Editing a minibinder against a nitroreductase

The target is a nitroreductase from the Terrabacteria group: MLYGAEHVKAYEDSDGETGYDWGDQGAKILILTTVGRKSGEQRKNPLIFREVEGGYAIVSSNGGAPSHPAWHHNLLADPNVKVQIKGDRFAARARVATAEERAKIWPQMVEVWPDYDTYTTRTDREIPIVILERA

The starting design is a 91-residue helical minibinder: SFEKAYKTPGARRAFRERMEDKLEELEDSYLELKFQHPDALTEEIVERMDSMLQFMKNLLNSIKDPADFRELYESMKKFRRKLVKLYAKVI

Here is the predicted structure of the unmutated complex.
């Protein structure tokens, strides 16, 4: 199984031929690049996404851990991010989905990754959805 | 070098910030494994990994000299190696 930086490298080197398809329920991966809020260095994460109205949705699940992942905090501090979907590389602006957007999008994310519902049972925090809009 | 990183307040801050970012990424990877695959880790392994993580966080917040930077870096490498081995078992 590919982990973190190994997944990113394989994905980047192959324009997603390796690492784009994930699991057996149709999940697809993008590479998110955020600016480390403390160091200013670029940080890359492979994330499940879906195309939605206005952009691409990702989930700040961290596997159901009680805190948001570091990349979530990074994009709150600097919402100017970079995205790669297969061979397509573009600048984007990140924002946290509204409550109305989240209610609409959450079922769409569960369709391709049912474990998102399981993760909500493991934590008291509401797991956010982030929308990435092409800049 | 750790000596150069400690030489000025600016260099110390920059190095500390880089280490803090790297530690957060290690923590995220560990937490993902722990919460996504709770049956894959024994209680003993969880206690050891939690303790190593807390030690590194405490060290990061109490850096007094270049040797502390070196110890933090080496501890993070050790933690990463253990984490890679644990992920290999989950498949």
């Amino acid at each position: 199984m590919l982990y973190g930086a190994e997944h990113v490298k394989a994905y980047e080197d192959s324009d997603g031929e390796t690492g784009y398809d994930w699991g057996d329920q149709g999940a697809k991966i993008l590479i998110l690049t955020t600016v480390g809020r403390k160091s200013g260095e670029q940080r890359k994460n492979p994330l499940i996404f879906r195309e939605v109205e206005g952009g691409y949705a990702i989930v700040s699940s961290n596997g159901g851990a009680p805190s948001h992942p570091a990349w979530h905090h990074n994009l709150l501090a600097d919402p100017n991010v970079k995205v790669q979907i297969k061979g397509d590389r573009f600048a984007a602006r990140a924002r946290v989905a509204t409550a109305e957007e989240r209610a609409k999008i959450w079922p769409q994310m569960v369709e391709v990754w049912p474990d998102y519902d399981t993760y909500t049972t493991r934590t008291d925090r509401e797991i956010p959805i982030v929308i990435l809009e092409r800049a | 070098s750790f000596e150069k990183a400690y030489k000025t307040p600016g260099a110390r801050r920059a190095f500390r910030e880089r280490m803090e970012d790297k530690l957060e990424e290690l923590e995220d990877s560990y937490l993902e494994l722990k919460f996504q695959h709770p049956d894959a880790l024994t209680e003993e392994i969880v206690e050891r990994m939690d303790s190593m993580l807390q030690f590194m966080k405490n060290l990061l917040n109490s850096i007094k000299d270049p040797a502390d930077f070196r110890e933090l870096y080496e501890s993070m490498k050790k933690f990463r190696r253990k984490l890679v081995k644990l992920y290999a078992k989950v498949i």

The binder's second helix lies across the site. One end meets a mostly basic patch of the target, around Arg37, Lys38, Ser39 and Arg43. The other reaches the loop from Asn62 to Pro69 and the nearby Tyr119 and Arg122. The binder's fourth helix and tail touch target Met1 and Tyr3.

All structures and binding changes here are computed predictions, not laboratory observations. Each mutant is compared with the baseline, the best design so far.

The binder's last residue, Ile91, rests against target Met1. How does I91L affect predicted recognition? It looks essentially the same. Leucine keeps the contact, so either greasy side chain seems to serve, and the baseline stays.

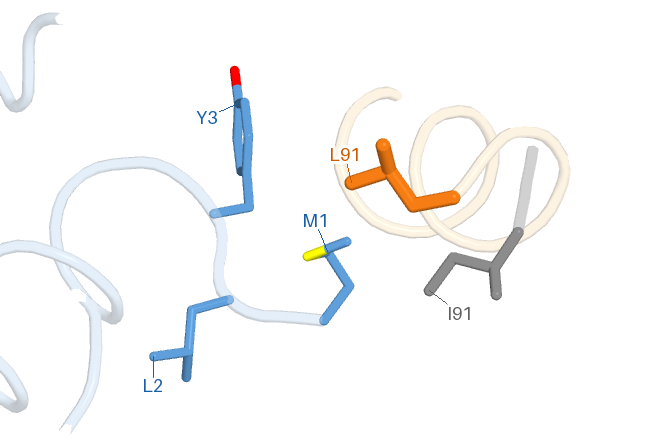
I91L beside target Met1, Leu2 and Tyr3, with the old side chain gray, the new one orange and target residues blue. Throughout, dashed lines are the polar contacts of just the one model drawn; some don't hold up in repeat predictions, and the text doesn't count them.

Binder Gln36, at the end of the second helix, leans on target Tyr119. Is the Q36F mutant predicted to bind more strongly or more weakly? More weakly. The model cannot place it reliably, perhaps because a rigid ring needs more room than this spot offers.

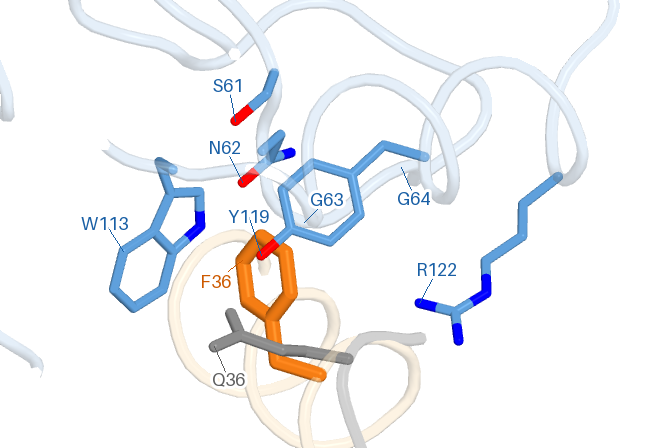
Q36F overlaid on the earlier pose, near target Gly63, Trp113, Tyr119 and Arg122.

Leu31, in the same helix, only brushes target Asn62, Ala65 and Ser67. What is the expected outcome of L31E? Probably diminished binding. The binding position becomes uncertain, and this uncharged stretch of loop may offer a carboxylate little in return for shedding water.

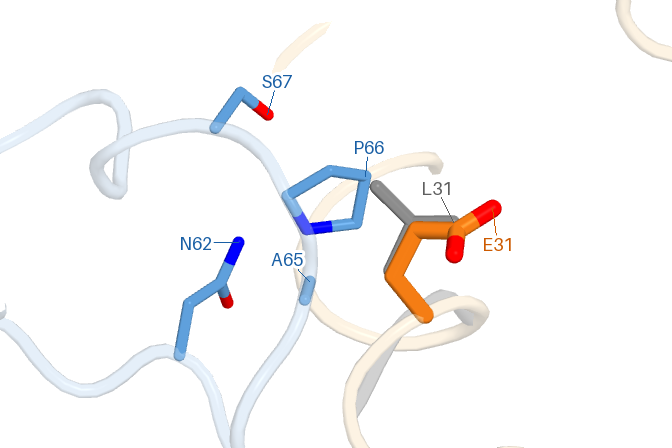
L31E overlaid on the earlier pose, beside target Asn62, Ala65, Pro66 and Ser67.

On the fourth helix, Tyr87 lies against target Tyr3. What does Y87D do to modelled recognition? Very little. Aspartate still reaches Tyr3, suggesting that the ring adds little in this design. The edit is not kept.

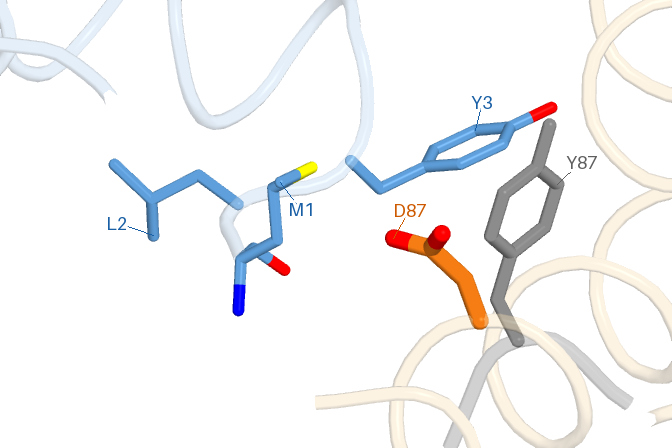
Y87D beside target Met1, Leu2 and Tyr3.

Binder Glu24 forms salt bridges with target Arg37 and Lys38, Glu25 pairs with Arg43, and Gln36 touches Tyr119. Do E24D, E25D and Q36N together make a stronger or weaker predicted binder? Weaker, with no dependable placement. Each edit preserves the chemistry but removes a carbon, so lost reach is a plausible cause, though none can be singled out.

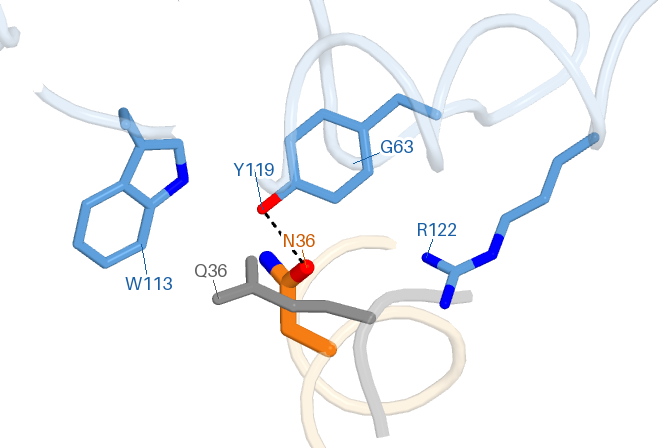
Q36N near target Gly63, Trp113, Tyr119 and Arg122.

Binder Glu17 sits against target Lys38 and Ser39, while Leu31 and Glu32 graze the Asn62 loop. What should we expect from E17R, L31E and E32R combined? Probably poorer binding, and the model settles on no clear arrangement. Arg17 might repel Lys38, but L31E was already unfavorable alone, so the arginines may not be responsible.

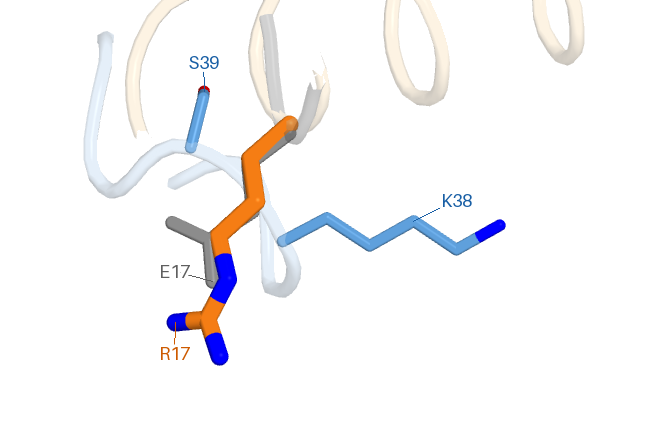
E17R beside target Lys38 and Ser39.

Binder Glu20 lies along target Lys38 and forms a salt bridge with it. How does predicted recognition respond to E20W? It suffers. The mutant has no trustworthy docked structure, plausibly because tryptophan gives up the charge pairing and adds bulk.

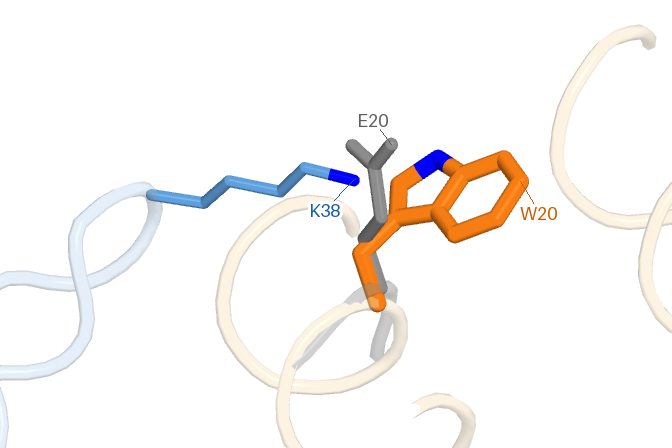
E20W beside target Lys38.

Back at binder Gln36, against target Tyr119, does Q36G strengthen or weaken modelled binding? It strengthens it greatly, and this mutant becomes the baseline. Gly36 makes a backbone-to-backbone hydrogen bond with target Gly63. Elsewhere, binder Asp28 gains contact with Asn62, Pro38 with Arg122, and Arg80 with Tyr3. Having no side chain probably lets the helix end approach the loop closely, which also fits the result with phenylalanine.

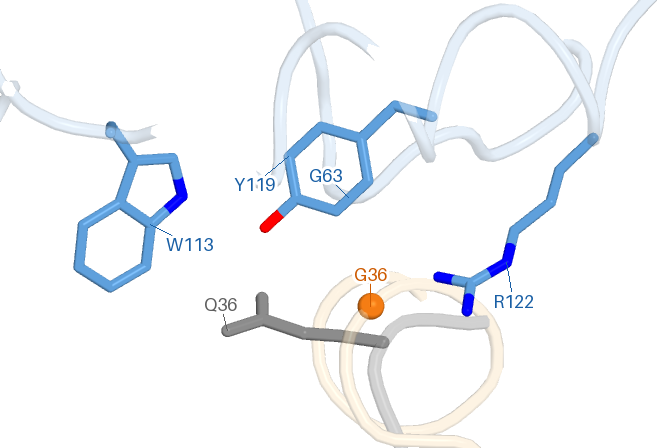
Q36G with target Gly63, Trp113, Tyr119 and Arg122.

In this baseline, binder Tyr87 touches target Met1, Leu2 and Tyr3, and its backbone hydrogen-bonds to that of Met1. What is the likely outcome of Y87F? Reduced predicted binding. Phenylalanine keeps only Tyr3, while binder Arg80 loses Tyr3 and Val90 loses Met1. The missing hydroxyl did not make that backbone bond, so its effect may be indirect, through how the helix sits.

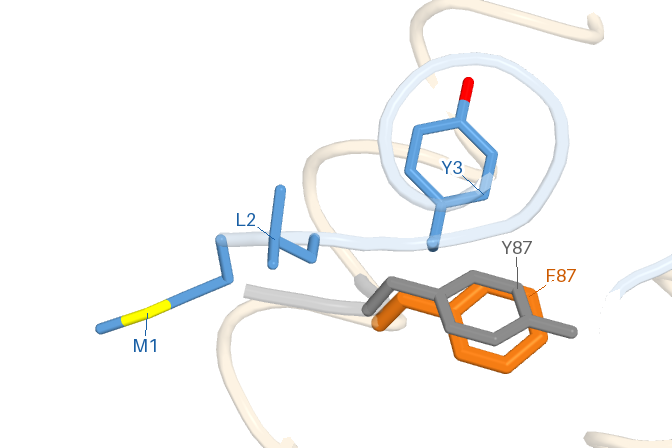
Y87F beside target Met1, Leu2 and Tyr3.

With Tyr87 nestled against the target's first residues, what does Y87D now do to computed recognition? Recognition declines. Aspartate hardly reaches Tyr3, and binder Val90 again loses Met1. The same edit was neutral earlier, probably because the tyrosine then had less to lose.

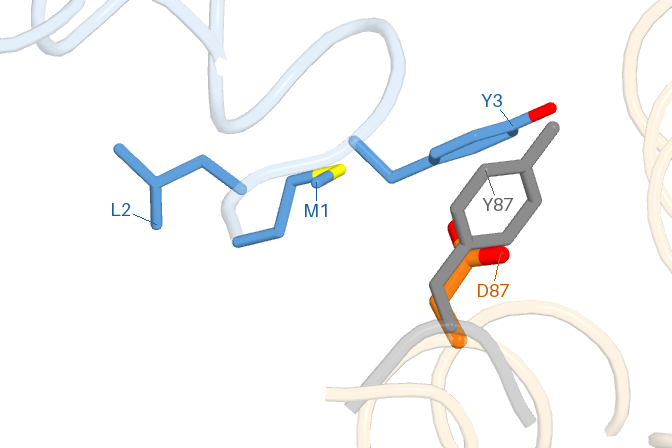
Y87D with target Met1, Leu2 and Tyr3.

Binder Glu32 skims target Asn62 and Gly63, His37 in the following loop touches Met1, and Arg80 touches Tyr3. Is a mutant with E32F, H37Y and R80D predicted to be stronger or weaker? Stronger, and all three edits enter the baseline. Phe32 settles against Asn62 and Gly63, Tyr37 hydrogen-bonds to Asp115 and Tyr119, and Asp80 hydrogen-bonds to Tyr3, although Tyr87 loses its bond to Met1. A flat ring suits an exposed glycine, and tyrosine offers a hydroxyl on a long reach, but the credit cannot be divided among the edits.

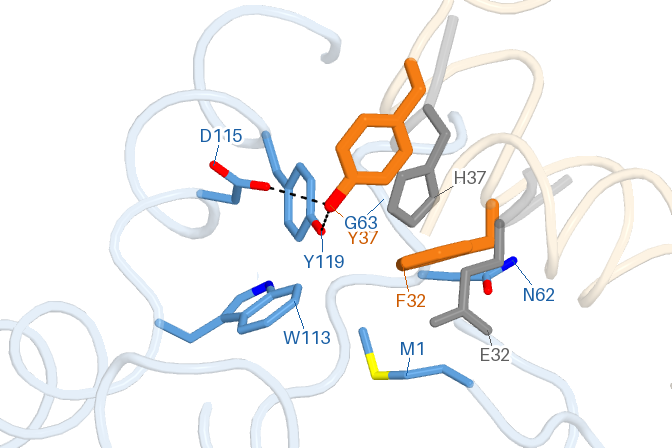
E32F and H37Y among target Met1, Asn62, Gly63, Trp113, Asp115 and Tyr119.

Binder Asp28, midway along the second helix, touches target Pro69 and makes hydrogen bonds involving backbone atoms with Asn62 and Ala70. What binding outcome is expected for D28P? Probably a large loss. The binder docks differently, with Pro28 just grazing target Ala5. Proline lacks both the carboxylate and a backbone NH, so it likely removes an anchor and distorts the helix.

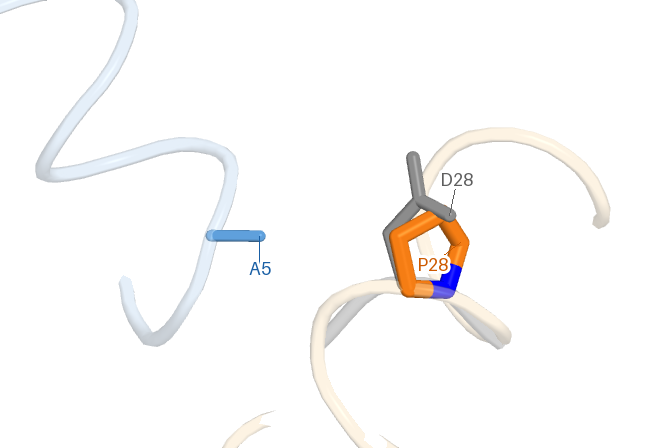
D28P with the two binders superimposed, near target Ala5.

Binder Tyr87 now contacts only target Tyr3. How does Y87V change predicted recognition? Hardly at all, and the baseline stands. Valine keeps that contact, binder Phe32 and Ile91 also reach Tyr3, and the Gly36 backbone bonds to Arg122. Meanwhile, Tyr37 and Asp80 lose their hydrogen bonds. The gains and losses may cancel, and Tyr87 seems dispensable once it no longer engages Met1.

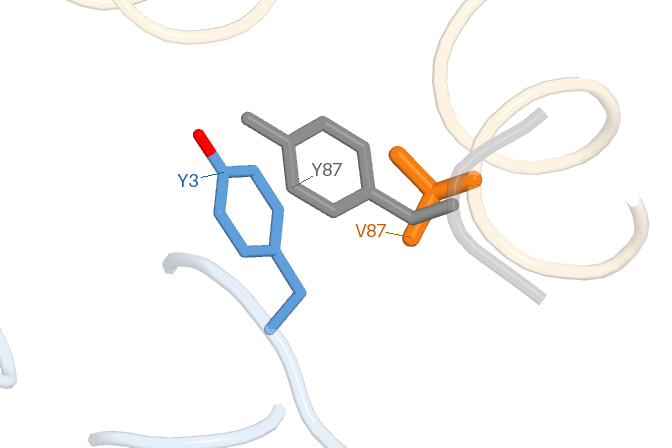
Y87V beside target Tyr3.

Binder Asp21 hydrogen-bonds to both the side chain and backbone of target Ser39, and touches Arg43. Is D21Y a stronger or weaker binder in the model? Weaker. Tyrosine retains only Arg43, while Glu17 loses contact with Lys38, Arg18 with Glu41, and Glu24 loses its salt bridge to Lys38. A short acceptor apparently fits this loop, whereas a large ring may push its neighbors away.

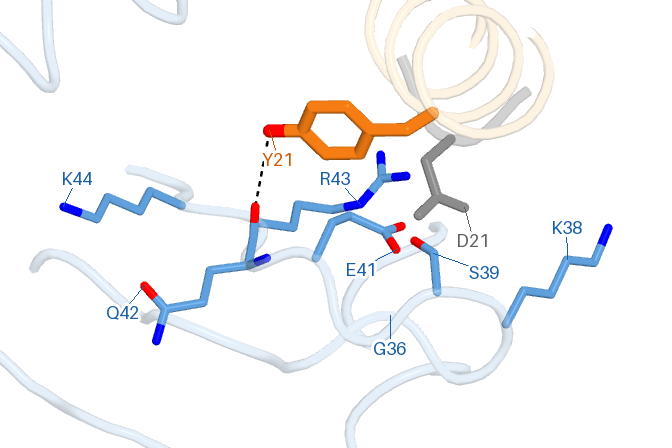
D21Y near target Lys38, Ser39, Glu41 and Arg43.

Val84, on the fourth helix, rests against target Tyr3. What is the expected result of V84A? Probably improved binding, and the edit joins the baseline. Alanine still touches Tyr3, so the contacts do not explain the gain. Its smaller size or greater preference for helices might help.

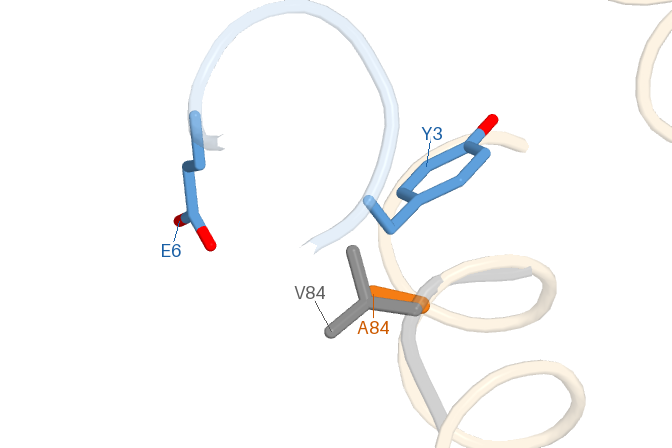
V84A beside target Tyr3 and Glu6.

Ala40, in a binder loop, has no consistent contact with the target. What effect does A40K have on modelled recognition? Essentially none. Lysine finds no lasting partner either, presumably being too far away, and the edit is left behind.

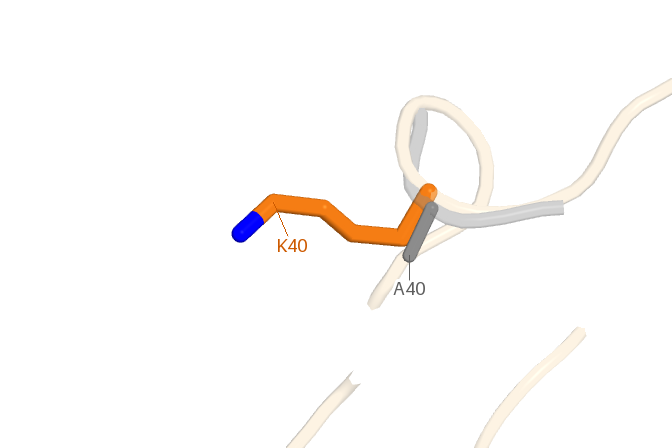
A40K, with no target residue close enough to draw.

Binder Tyr37 touches and hydrogen-bonds to target Asp115 and Tyr119, Asp80 bonds to Tyr3, and Tyr87 leans on Tyr3. Do Y37E, D80P and Y87I together raise or lower predicted affinity? They lower it sharply. Glu37 only brushes Arg122, Pro80 and Ile87 have no stable contacts, and binder Ser29, Leu83 and Ala84 all lose Tyr3. Repulsion from Asp115 and a proline-distorted helix are both plausible, but this mutant cannot separate them.

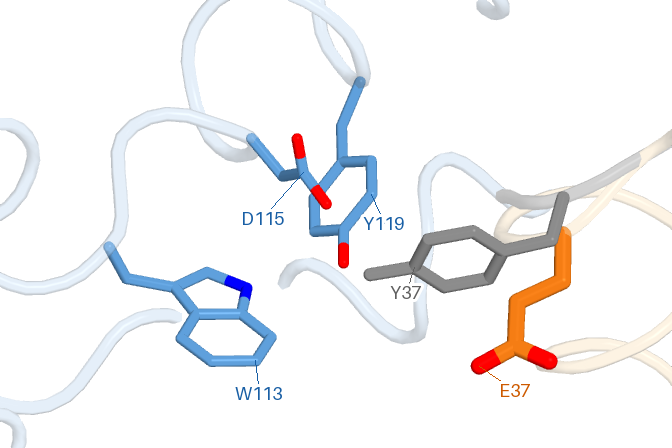
Y37E near target Trp113, Asp115 and Tyr119.

Binder Leu31 now touches target Ala65, Phe35 covers Ala65 and Pro66 while its backbone bonds to Arg122, and Leu83 meets Tyr3. What is the expected outcome of L31F, F35A and L83I? Probably much weaker binding. The binder shifts to another orientation, where Ile83 still reaches Tyr3 but Phe31 and Ala35 make no regular contact. Reshaping the hydrophobic cover over Ala65 and Pro66 may be the cause, though no edit is tested alone.

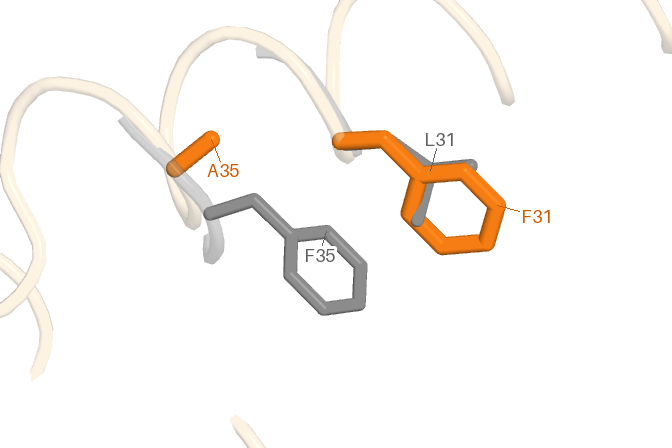
F35A and L31F with the two binders superimposed and no target residue close enough to draw.

The best design carries E32F, Q36G, H37Y, R80D and V84A. It is predicted to bind far better than the start, and its interface is modelled with confidence.

Its sequence is: SFEKAYKTPGARRAFRERMEDKLEELEDSYLFLKFGYPDALTEEIVERMDSMLQFMKNLLNSIKDPADFRELYESMKKFDRKLAKLYAKVI

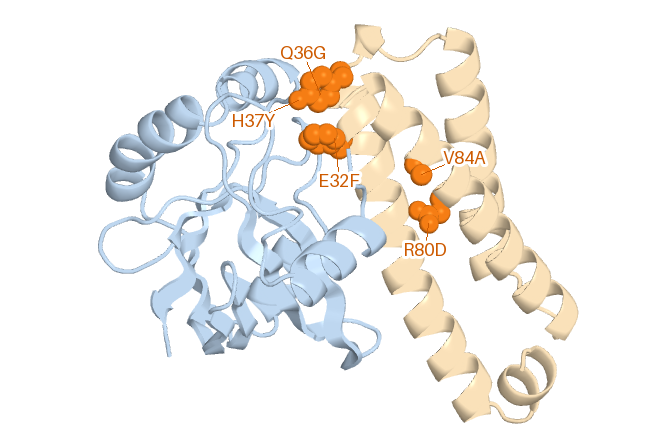
The final complex, with the target pale blue, the binder pale orange and side chains that differ from the start as orange spheres.

For this target, the predictions favor an acidic helix face against the basic patch. That means glutamates at binder positions 20, 24 and 25 for Lys38, Arg37 and Arg43, with Asp21 bonding to Ser39 and Asp28 anchoring at Asn62 and Ala70. Further along, they favor hydrophobic Leu31 and Phe35 over Ala65 and Pro66, and above all glycine at 36, where backbone meets backbone at Gly63.

Phe32 against the target's loop, Tyr37 toward Asp115 and Tyr119, and Asp80 toward Tyr3 are favored as a set. Small Ala84 is preferred beside Tyr3, the needs of position 87 depend on its surroundings, and positions 40 and 91 tolerate the swaps tried. The predictions argue against bulky rings at 20, 21 or 36, a negative charge at 31, and proline within the contacting helices.